# Mutating a minibinder against a PepSY domain-containing protein

The surface this binder covers mixes greasy helical patches with strands and loops carrying charged side chains. It belongs to a PepSY domain-containing protein from Gammaproteobacteria, and the binder is a 73-residue miniprotein with three helices.

Target sequence: MQLKILLLGFTLGLLSMTTMAGGNHDHGHSHSHTQVTQTEAQTKATEIVAALVKRKKLENSWSSIVASSIETKTFNGNPEWLVIFVNTKITNTDKQKLYVFLTLGGDYIAANFTGK

Starting binder: QALALAALMEFQLMDPEEFQRNDEEILAMFREMLANPGGMSPRERELVRRMYQRYLDFREEMMEEIRRRQQQQ

Every structure and binding change here comes from a computational model of the interface, and nothing is measured. Each design is compared with the parent sequence, the best so far, which changes only when a design beats it. Mutations always refer to the binder.

## Glu10→Gly/Gln12→Lys/Met51→Ile

Q: Would these mutations strengthen the binder's grip?

A: No, predicted binding stays roughly where it was. In helix 1, Gly10 gives up a salt bridge to target Arg55, while Lys12 trades a hydrogen bond with target Asn112 for one with the Lys116 backbone. In helix 3, Ile51 keeps target Ile109 but loses Tyr108. The binder shifts, and gains may offset losses.

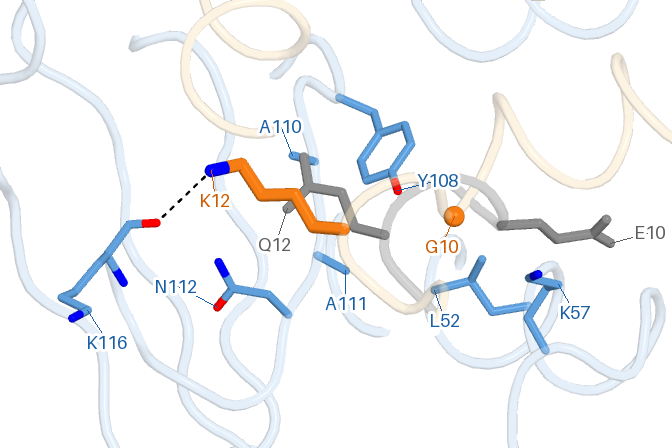
Gln12→Lys/Glu10→Gly near target Lys57, Asn112 and Lys116, with old side chains gray, new ones orange and target residues blue. In every panel, a dashed line is a polar contact in that particular model; the description keeps to bonds found in a majority of the models.

## Leu3→Glu

Q: Is this variant predicted to bind more strongly?

A: Yes, it appears stronger. Leu3, early in helix 1, has no lasting target contact, whereas glutamate forms a salt bridge with target Lys54. The binder repositions, and its Ala4, Leu13 and Met33 gain contacts. Pairing an idle position with an opposite charge probably explains the benefit. Glu3 joins the parent sequence.

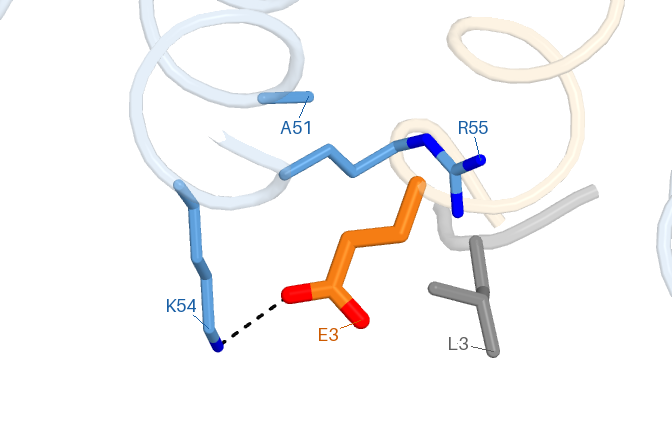
Leu3→Glu beside target Ala51, Lys54 and Arg55.

## Leu5→Met/Ala6→Phe/Glu44→Val

Q: Does this trio undermine what the parent sequence does well?

A: Yes, modelled binding weakens. Met5 keeps target Met17 but leaves Tyr108, and Phe6 exchanges target Leu52 for Ile48. Val44, in helix 3, adds target Thr18 to its Leu14 contact. A ring may be too bulky at position 6, though any of the three could be responsible.

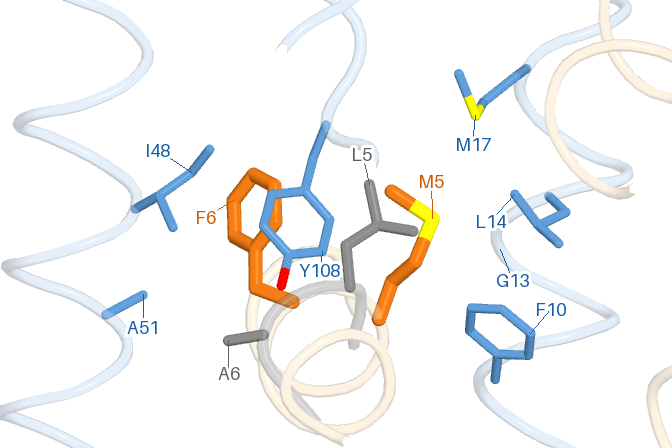
Leu5→Met/Ala6→Phe near target Met17, Ile48, Ala51 and Tyr108.

## Glu10→Tyr

Q: Would tyrosine here tighten the grip?

A: No, the predicted grip weakens. Tyrosine hydrogen-bonds to target Lys57 but abandons the Arg55 salt bridge. The binder moves, also breaking the bridge from its Glu3 to target Lys54. Since glycine was tolerated in an earlier combination, the ring's bulk may matter more than the missing charge.

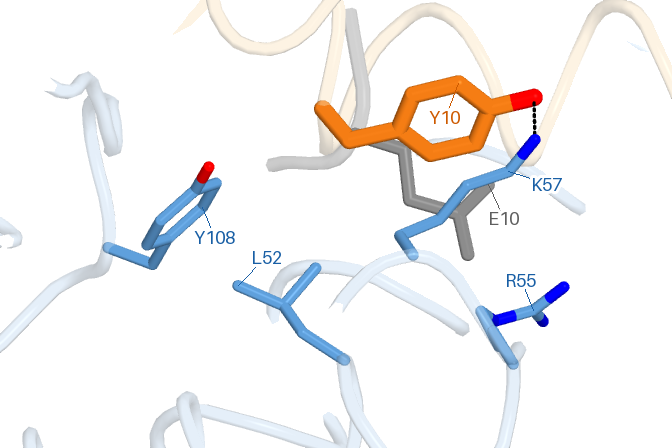
Glu10→Tyr near target Arg55 and Lys57.

## Ala6→Leu/Met40→Lys/Glu61→Phe

Q: Is this combination expected to bind more strongly?

A: No, it is expected to bind far more weakly. With the binder displaced, Leu6 meets target Leu7 and Arg55 instead of Ala51 and Leu52. Lys40, in a loop, picks up target Leu12, but Phe61 in helix 3 forfeits the salt bridge to target Lys116. Crowding at position 6 and lost charge pairing are both plausible causes.

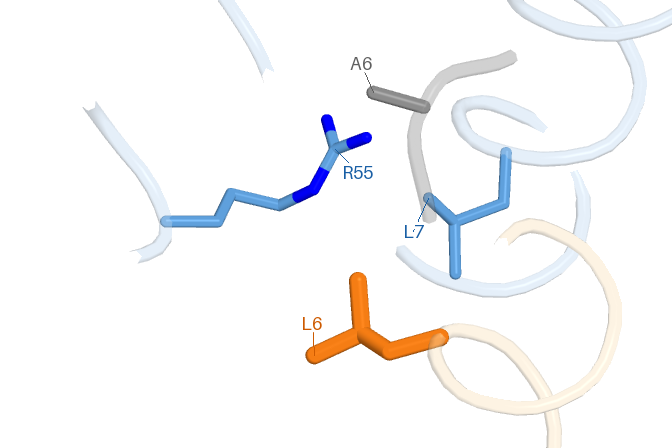
Ala6→Leu near target Leu7 and Arg55, with the old binder laid onto the new pose.

## Gln12→Trp/Met14→Phe/Arg54→Tyr

Q: Do these aromatics undermine the parent sequence's hold?

A: Yes, severely, and the model finds no reliable placement for the binder. In the parent sequence, Gln12 hydrogen-bonds to target Asn112, and loop residue Met14 grazes target Lys57. Arg54, in helix 3, lies against target Phe75, Phe101 and Ile109 while pairing with Glu80. Tyrosine cannot supply that charge, but the new contacts are unknown.

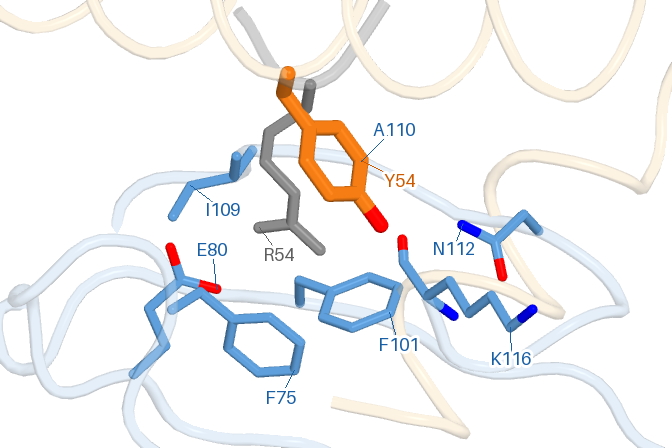
Arg54→Tyr laid onto the parent sequence's pose, near target Phe75, Glu80 and Ile109.

## Glu3→Arg/Leu8→Met/Asp15→Arg

Q: Would these changes strengthen the hold?

A: No, the modelled hold weakens. Arg3 loses the bridge to target Lys54, plausibly because like charges repel. As the binder shifts, Met8 leaves target Phe10 and only brushes target Leu8. Loop position 15 makes no lasting contact with either side chain.

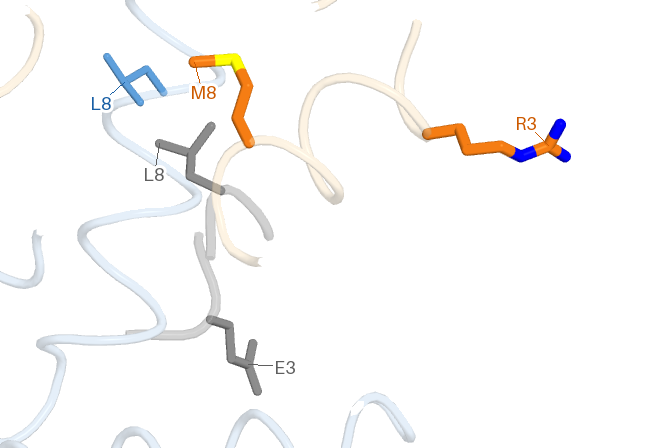
Glu3→Arg/Leu8→Met with target Leu8, the old binder laid onto the new pose.

## Glu3→Ala/Glu25→Pro/Met29→Glu

Q: Is this variant predicted to bind more tightly?

A: No, it appears to bind more weakly. Ala3 cannot pair with target Lys54, and the binder moves. In helix 2, Pro25 loses target Leu3 and Glu29 loses target Leu7. Proline tends to disrupt helices and glutamate suits greasy surfaces poorly, so all three may contribute.

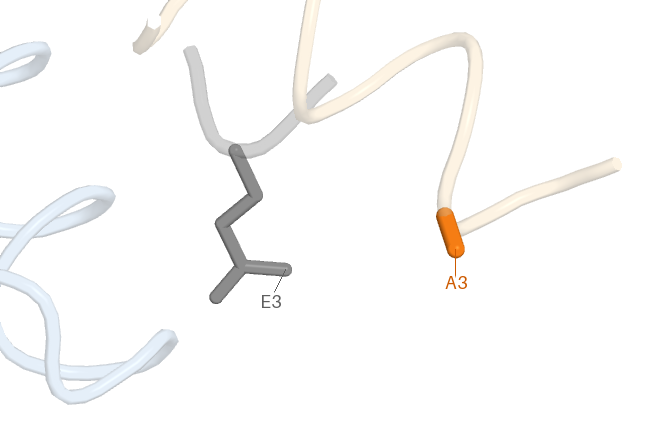
Glu3→Ala, with the old binder laid onto the new pose and no target residue close enough to draw.

## Glu44→Pro/Arg54→Gln/Asp57→Tyr

Q: Do these helix 3 mutations undermine the existing interface?

A: Yes, predicted binding falls sharply, with no trustworthy arrangement of the complex. Originally Glu44 rests on target Leu14, Arg54 pairs with target Glu80, and Asp57 skims target Asn76. Losing arginine's charge could matter, as could putting proline in a helix.

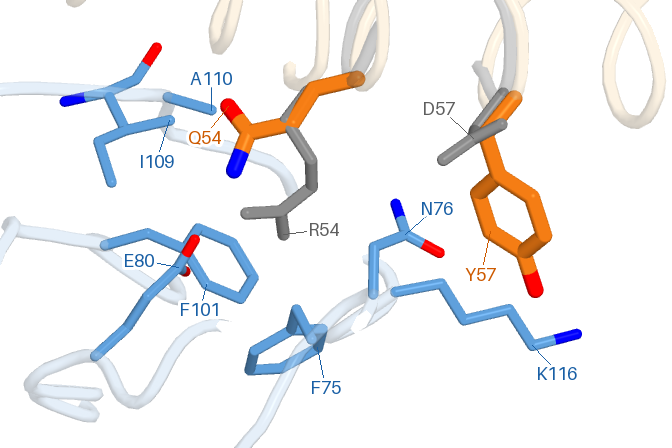
Arg54→Gln/Asp57→Tyr laid onto the parent sequence's pose, near target Phe75, Asn76 and Glu80.

## Gln1→Leu/Ala6→Glu/Glu18→Asp

Q: Would this set improve the grip?

A: No, the computed grip is much weaker. Leu1, at the binder's tip, loses target Ser16. Glu6 leaves target Ala51 and Leu52 to pair with Lys57, which the shorter Asp18 in helix 2 releases. The binder shifts and its Glu3 bridge breaks, suggesting that a new salt bridge can be a poor trade for existing packing.

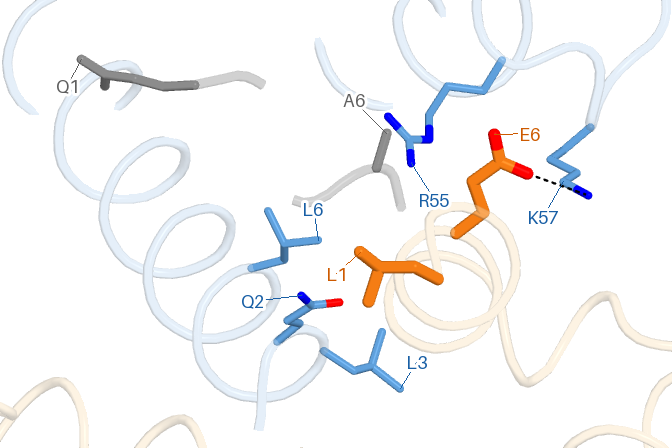
Ala6→Glu/Gln1→Leu near target Leu3, Arg55 and Lys57, with the old binder laid onto the new pose.

## Ala7→Val/Leu8→Phe/Glu61→Arg

Q: Is this design predicted to bind more strongly?

A: Yes, it appears stronger. Val7 and Phe8 keep their respective target partners, Leu6 and Phe10, now with larger hydrophobic side chains. Arg61 replaces the salt bridge to target Lys116 with a hydrogen bond to its backbone. Fuller packing may help, although no mutation is isolated. All three enter the parent sequence.

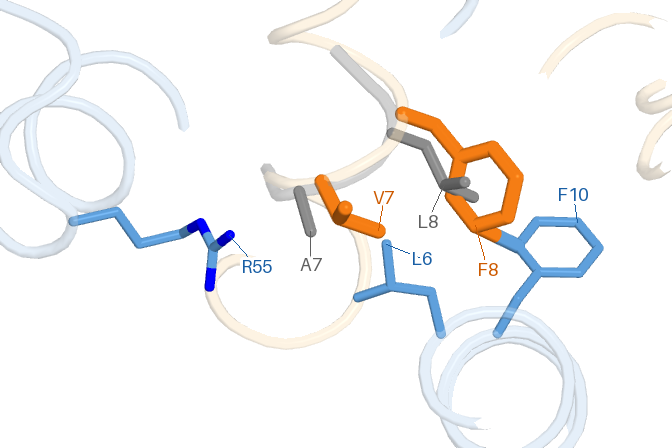
Ala7→Val/Leu8→Phe near target Leu6 and Phe10.

## Ala6→Val

Q: Does valine here undermine the parent sequence?

A: No, it keeps pace in the prediction. Alanine now touches only target Ala51, while valine also reaches Ile48, Leu52 and Arg55. However, binder Met9 and Glu10 lose their packing against target Leu52, so contact seems merely redistributed. Ala6 stays.

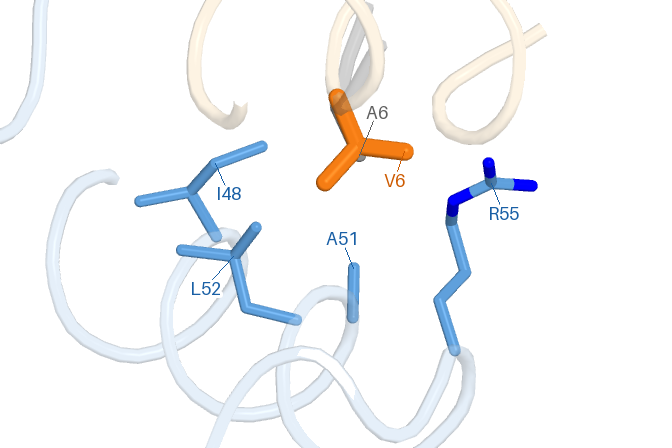
Ala6→Val among target Ile48, Ala51, Leu52 and Arg55.

## Glu3→Trp/Leu47→Asn/Arg50→Ala

Q: Would these substitutions strengthen binding?

A: No, predicted binding weakens. In helix 3, Asn47 adds a hydrogen bond to target Asp107, but Ala50 surrenders target Asn78 and the Glu80 salt bridge. Trp3 loses the bridge to target Lys54, and the binder moves. The new hydrogen bond apparently cannot cover those losses.

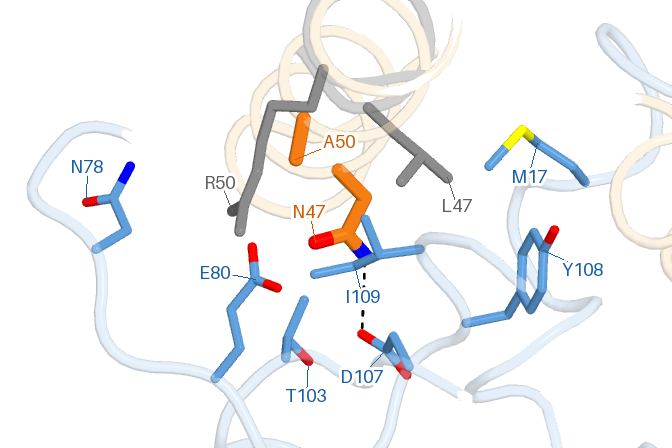
Leu47→Asn/Arg50→Ala near target Asn78, Glu80 and Asp107.

## Ala4→Leu/Met9→Glu/Glu32→Ala

Q: Is this variant expected to hold on more firmly?

A: No, it is expected to hold more weakly. Leu4 gains packing on target Gly9, Phe10 and Met17, and position 32 in helix 2 stays out of contact. Glu9 retains target Ile48, Leu52 and Tyr108 but loses Ile109 and Ala110. Placing a charge in that hydrophobic pocket is the likeliest cost.

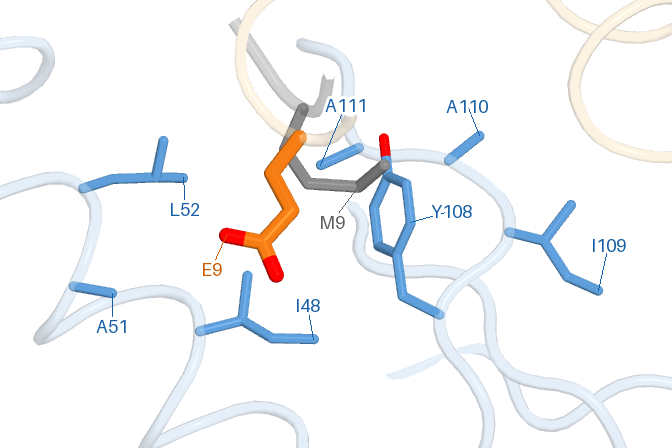
Met9→Glu among target Ile48, Leu52, Tyr108 and Ile109.

## Arg43→Glu

Q: Does this charge reversal undermine the interface?

A: No, modelled binding is about the same. The helix 3 salt bridge to target Asp107 disappears, and glutamate only grazes target Ser30. That bridge seems dispensable, perhaps because water competes well for exposed charges. The parent sequence keeps Arg43.

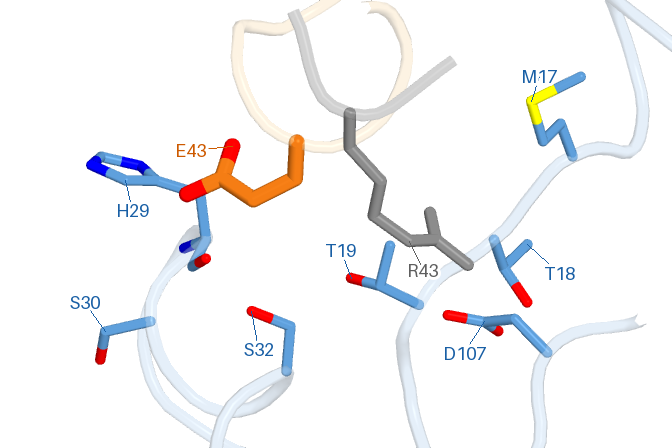
Arg43→Glu near target Ser30 and Asp107.

## Leu5→Ala/Met9→Phe/Asp57→Glu

Q: Would this trio give a firmer grip?

A: No, the predicted grip loosens. Ala5 drops target Met17 and Tyr108. Phe9 gains a backbone hydrogen bond to target Tyr108 but loses Ile109 and Ala110, while Glu57 preserves a hydrogen bond to target Asn76. Flexible methionine may fit the pocket better than a ring, though trimming Leu5 could equally explain the decline.

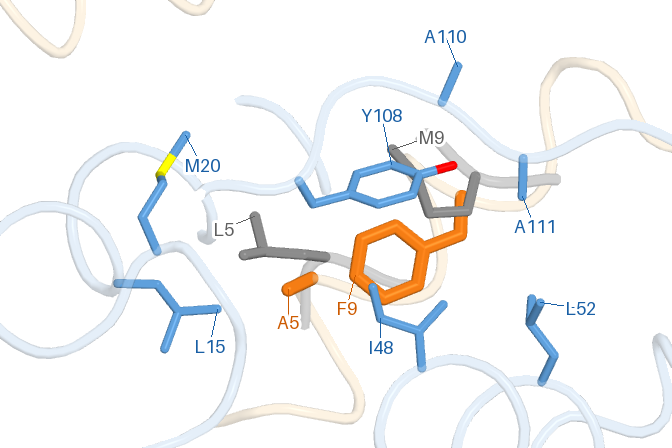
Met9→Phe/Leu5→Ala near target Ile48, Leu52 and Tyr108.

## Glu3→Ala/Phe8→Leu/Glu25→Pro

Q: Is this combination predicted to bind more strongly?

A: No, it appears far weaker. Ala3 gives up target Lys54, Leu8 leaves target Phe10, and Pro25 only skims target Leu3. Binder Val7 also loses target Leu6. The damage is probably shared among lost charge pairing, thinner packing and a disturbed helix.

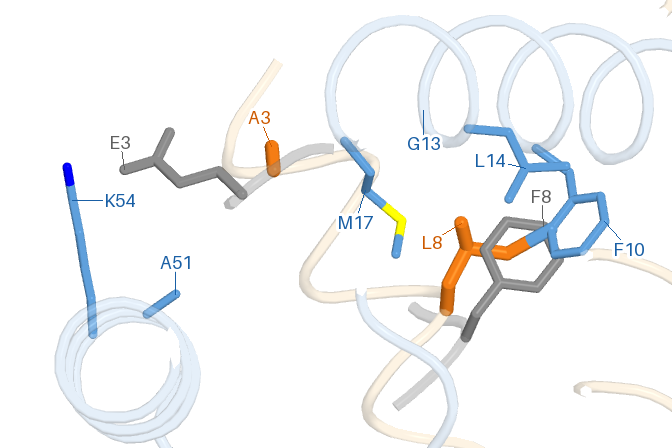
Glu3→Ala/Phe8→Leu near target Phe10 and Lys54.

## Glu3→Lys/Ala6→Pro/Arg54→Ala

Q: Do these mutations undermine the parent sequence's strengths?

A: Yes, modelled binding drops steeply. Lys3 loses target Lys54, and Pro6 moves from target Ala51 to Gly13 as the binder shifts. Ala54 relinquishes target Phe75, Ile109 and Glu80. Both helices lose a salt bridge, and proline may also distort helix 1.

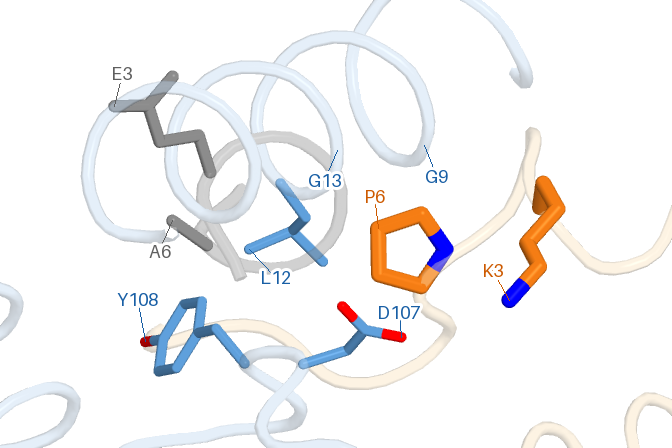
Ala6→Pro/Glu3→Lys near target Gly13 and Tyr108, with the old binder laid onto the new pose.

## Met33→Lys/Glu44→Asp/Arg61→Asn

Q: Would these changes strengthen the hold?

A: No, the predicted hold is far weaker. Lys33, in helix 2, loses target Leu7 and Phe10, a greasy patch ill suited to charge. Asp44 moves from target Leu14 to Thr18, and the shorter Asn61 loses the hydrogen bond to the target Lys116 backbone. Their individual costs cannot be separated.

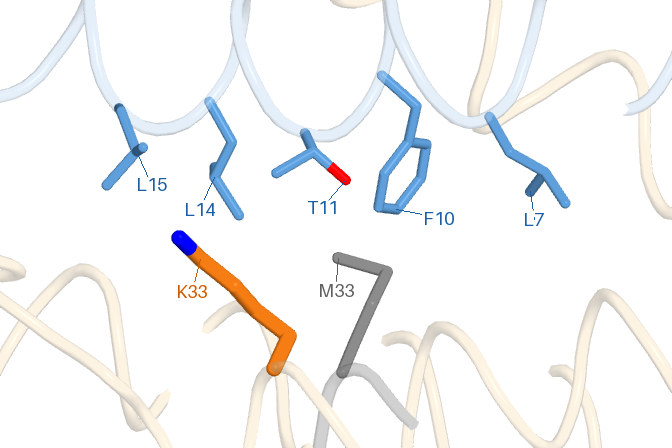
Met33→Lys near target Leu7, Phe10 and Thr11.

## What this target wants from a binder

The best design carries Leu3→Glu/Ala7→Val/Leu8→Phe/Glu61→Arg. It is predicted to bind far better than the starting binder, with a confidently modelled interface.

Final binder: QAEALAVFMEFQLMDPEEFQRNDEEILAMFREMLANPGGMSPRERELVRRMYQRYLDFRERMMEEIRRRQQQQ

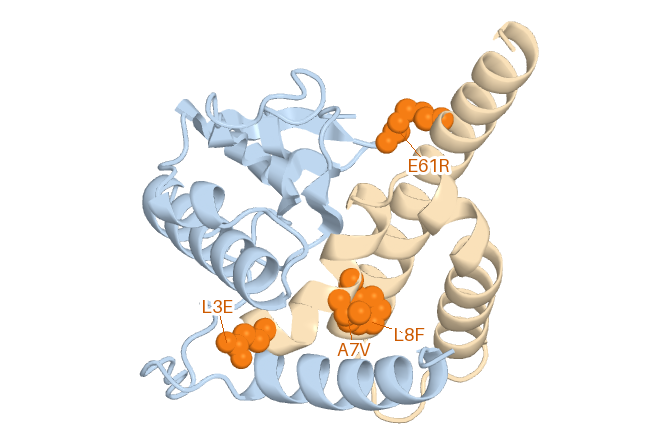
The final complex, with the target pale blue, the binder pale orange and changed side chains as orange spheres.

The predictions favor glutamate at binder position 3, facing target Lys54, the only improvement traced to a single mutation. Most other preferences are inferred from combined changes.

They favor a hydrophobic face on helix 1: Met9 in the pocket around target Ile48, Leu52 and Tyr108, Leu5 against target Met17 and Tyr108, and Val7 and Phe8 against target Leu6 and Phe10. Position 6 suits alanine or valine. In helix 2, Met29 and Met33 cover target Leu7, with Met33 also reaching Phe10.

On helix 3, they favor Arg50 and Arg54 paired with target Glu80, and a long polar side chain such as Arg61 reaching target Lys116. Every design replacing Arg54 fares far worse, whereas Arg43 appears optional.

The predictions argue against proline within helices, charges on the greasy patches, large side chains at position 6 and tyrosine at position 10. An added contact offers little when it dislodges those already in place.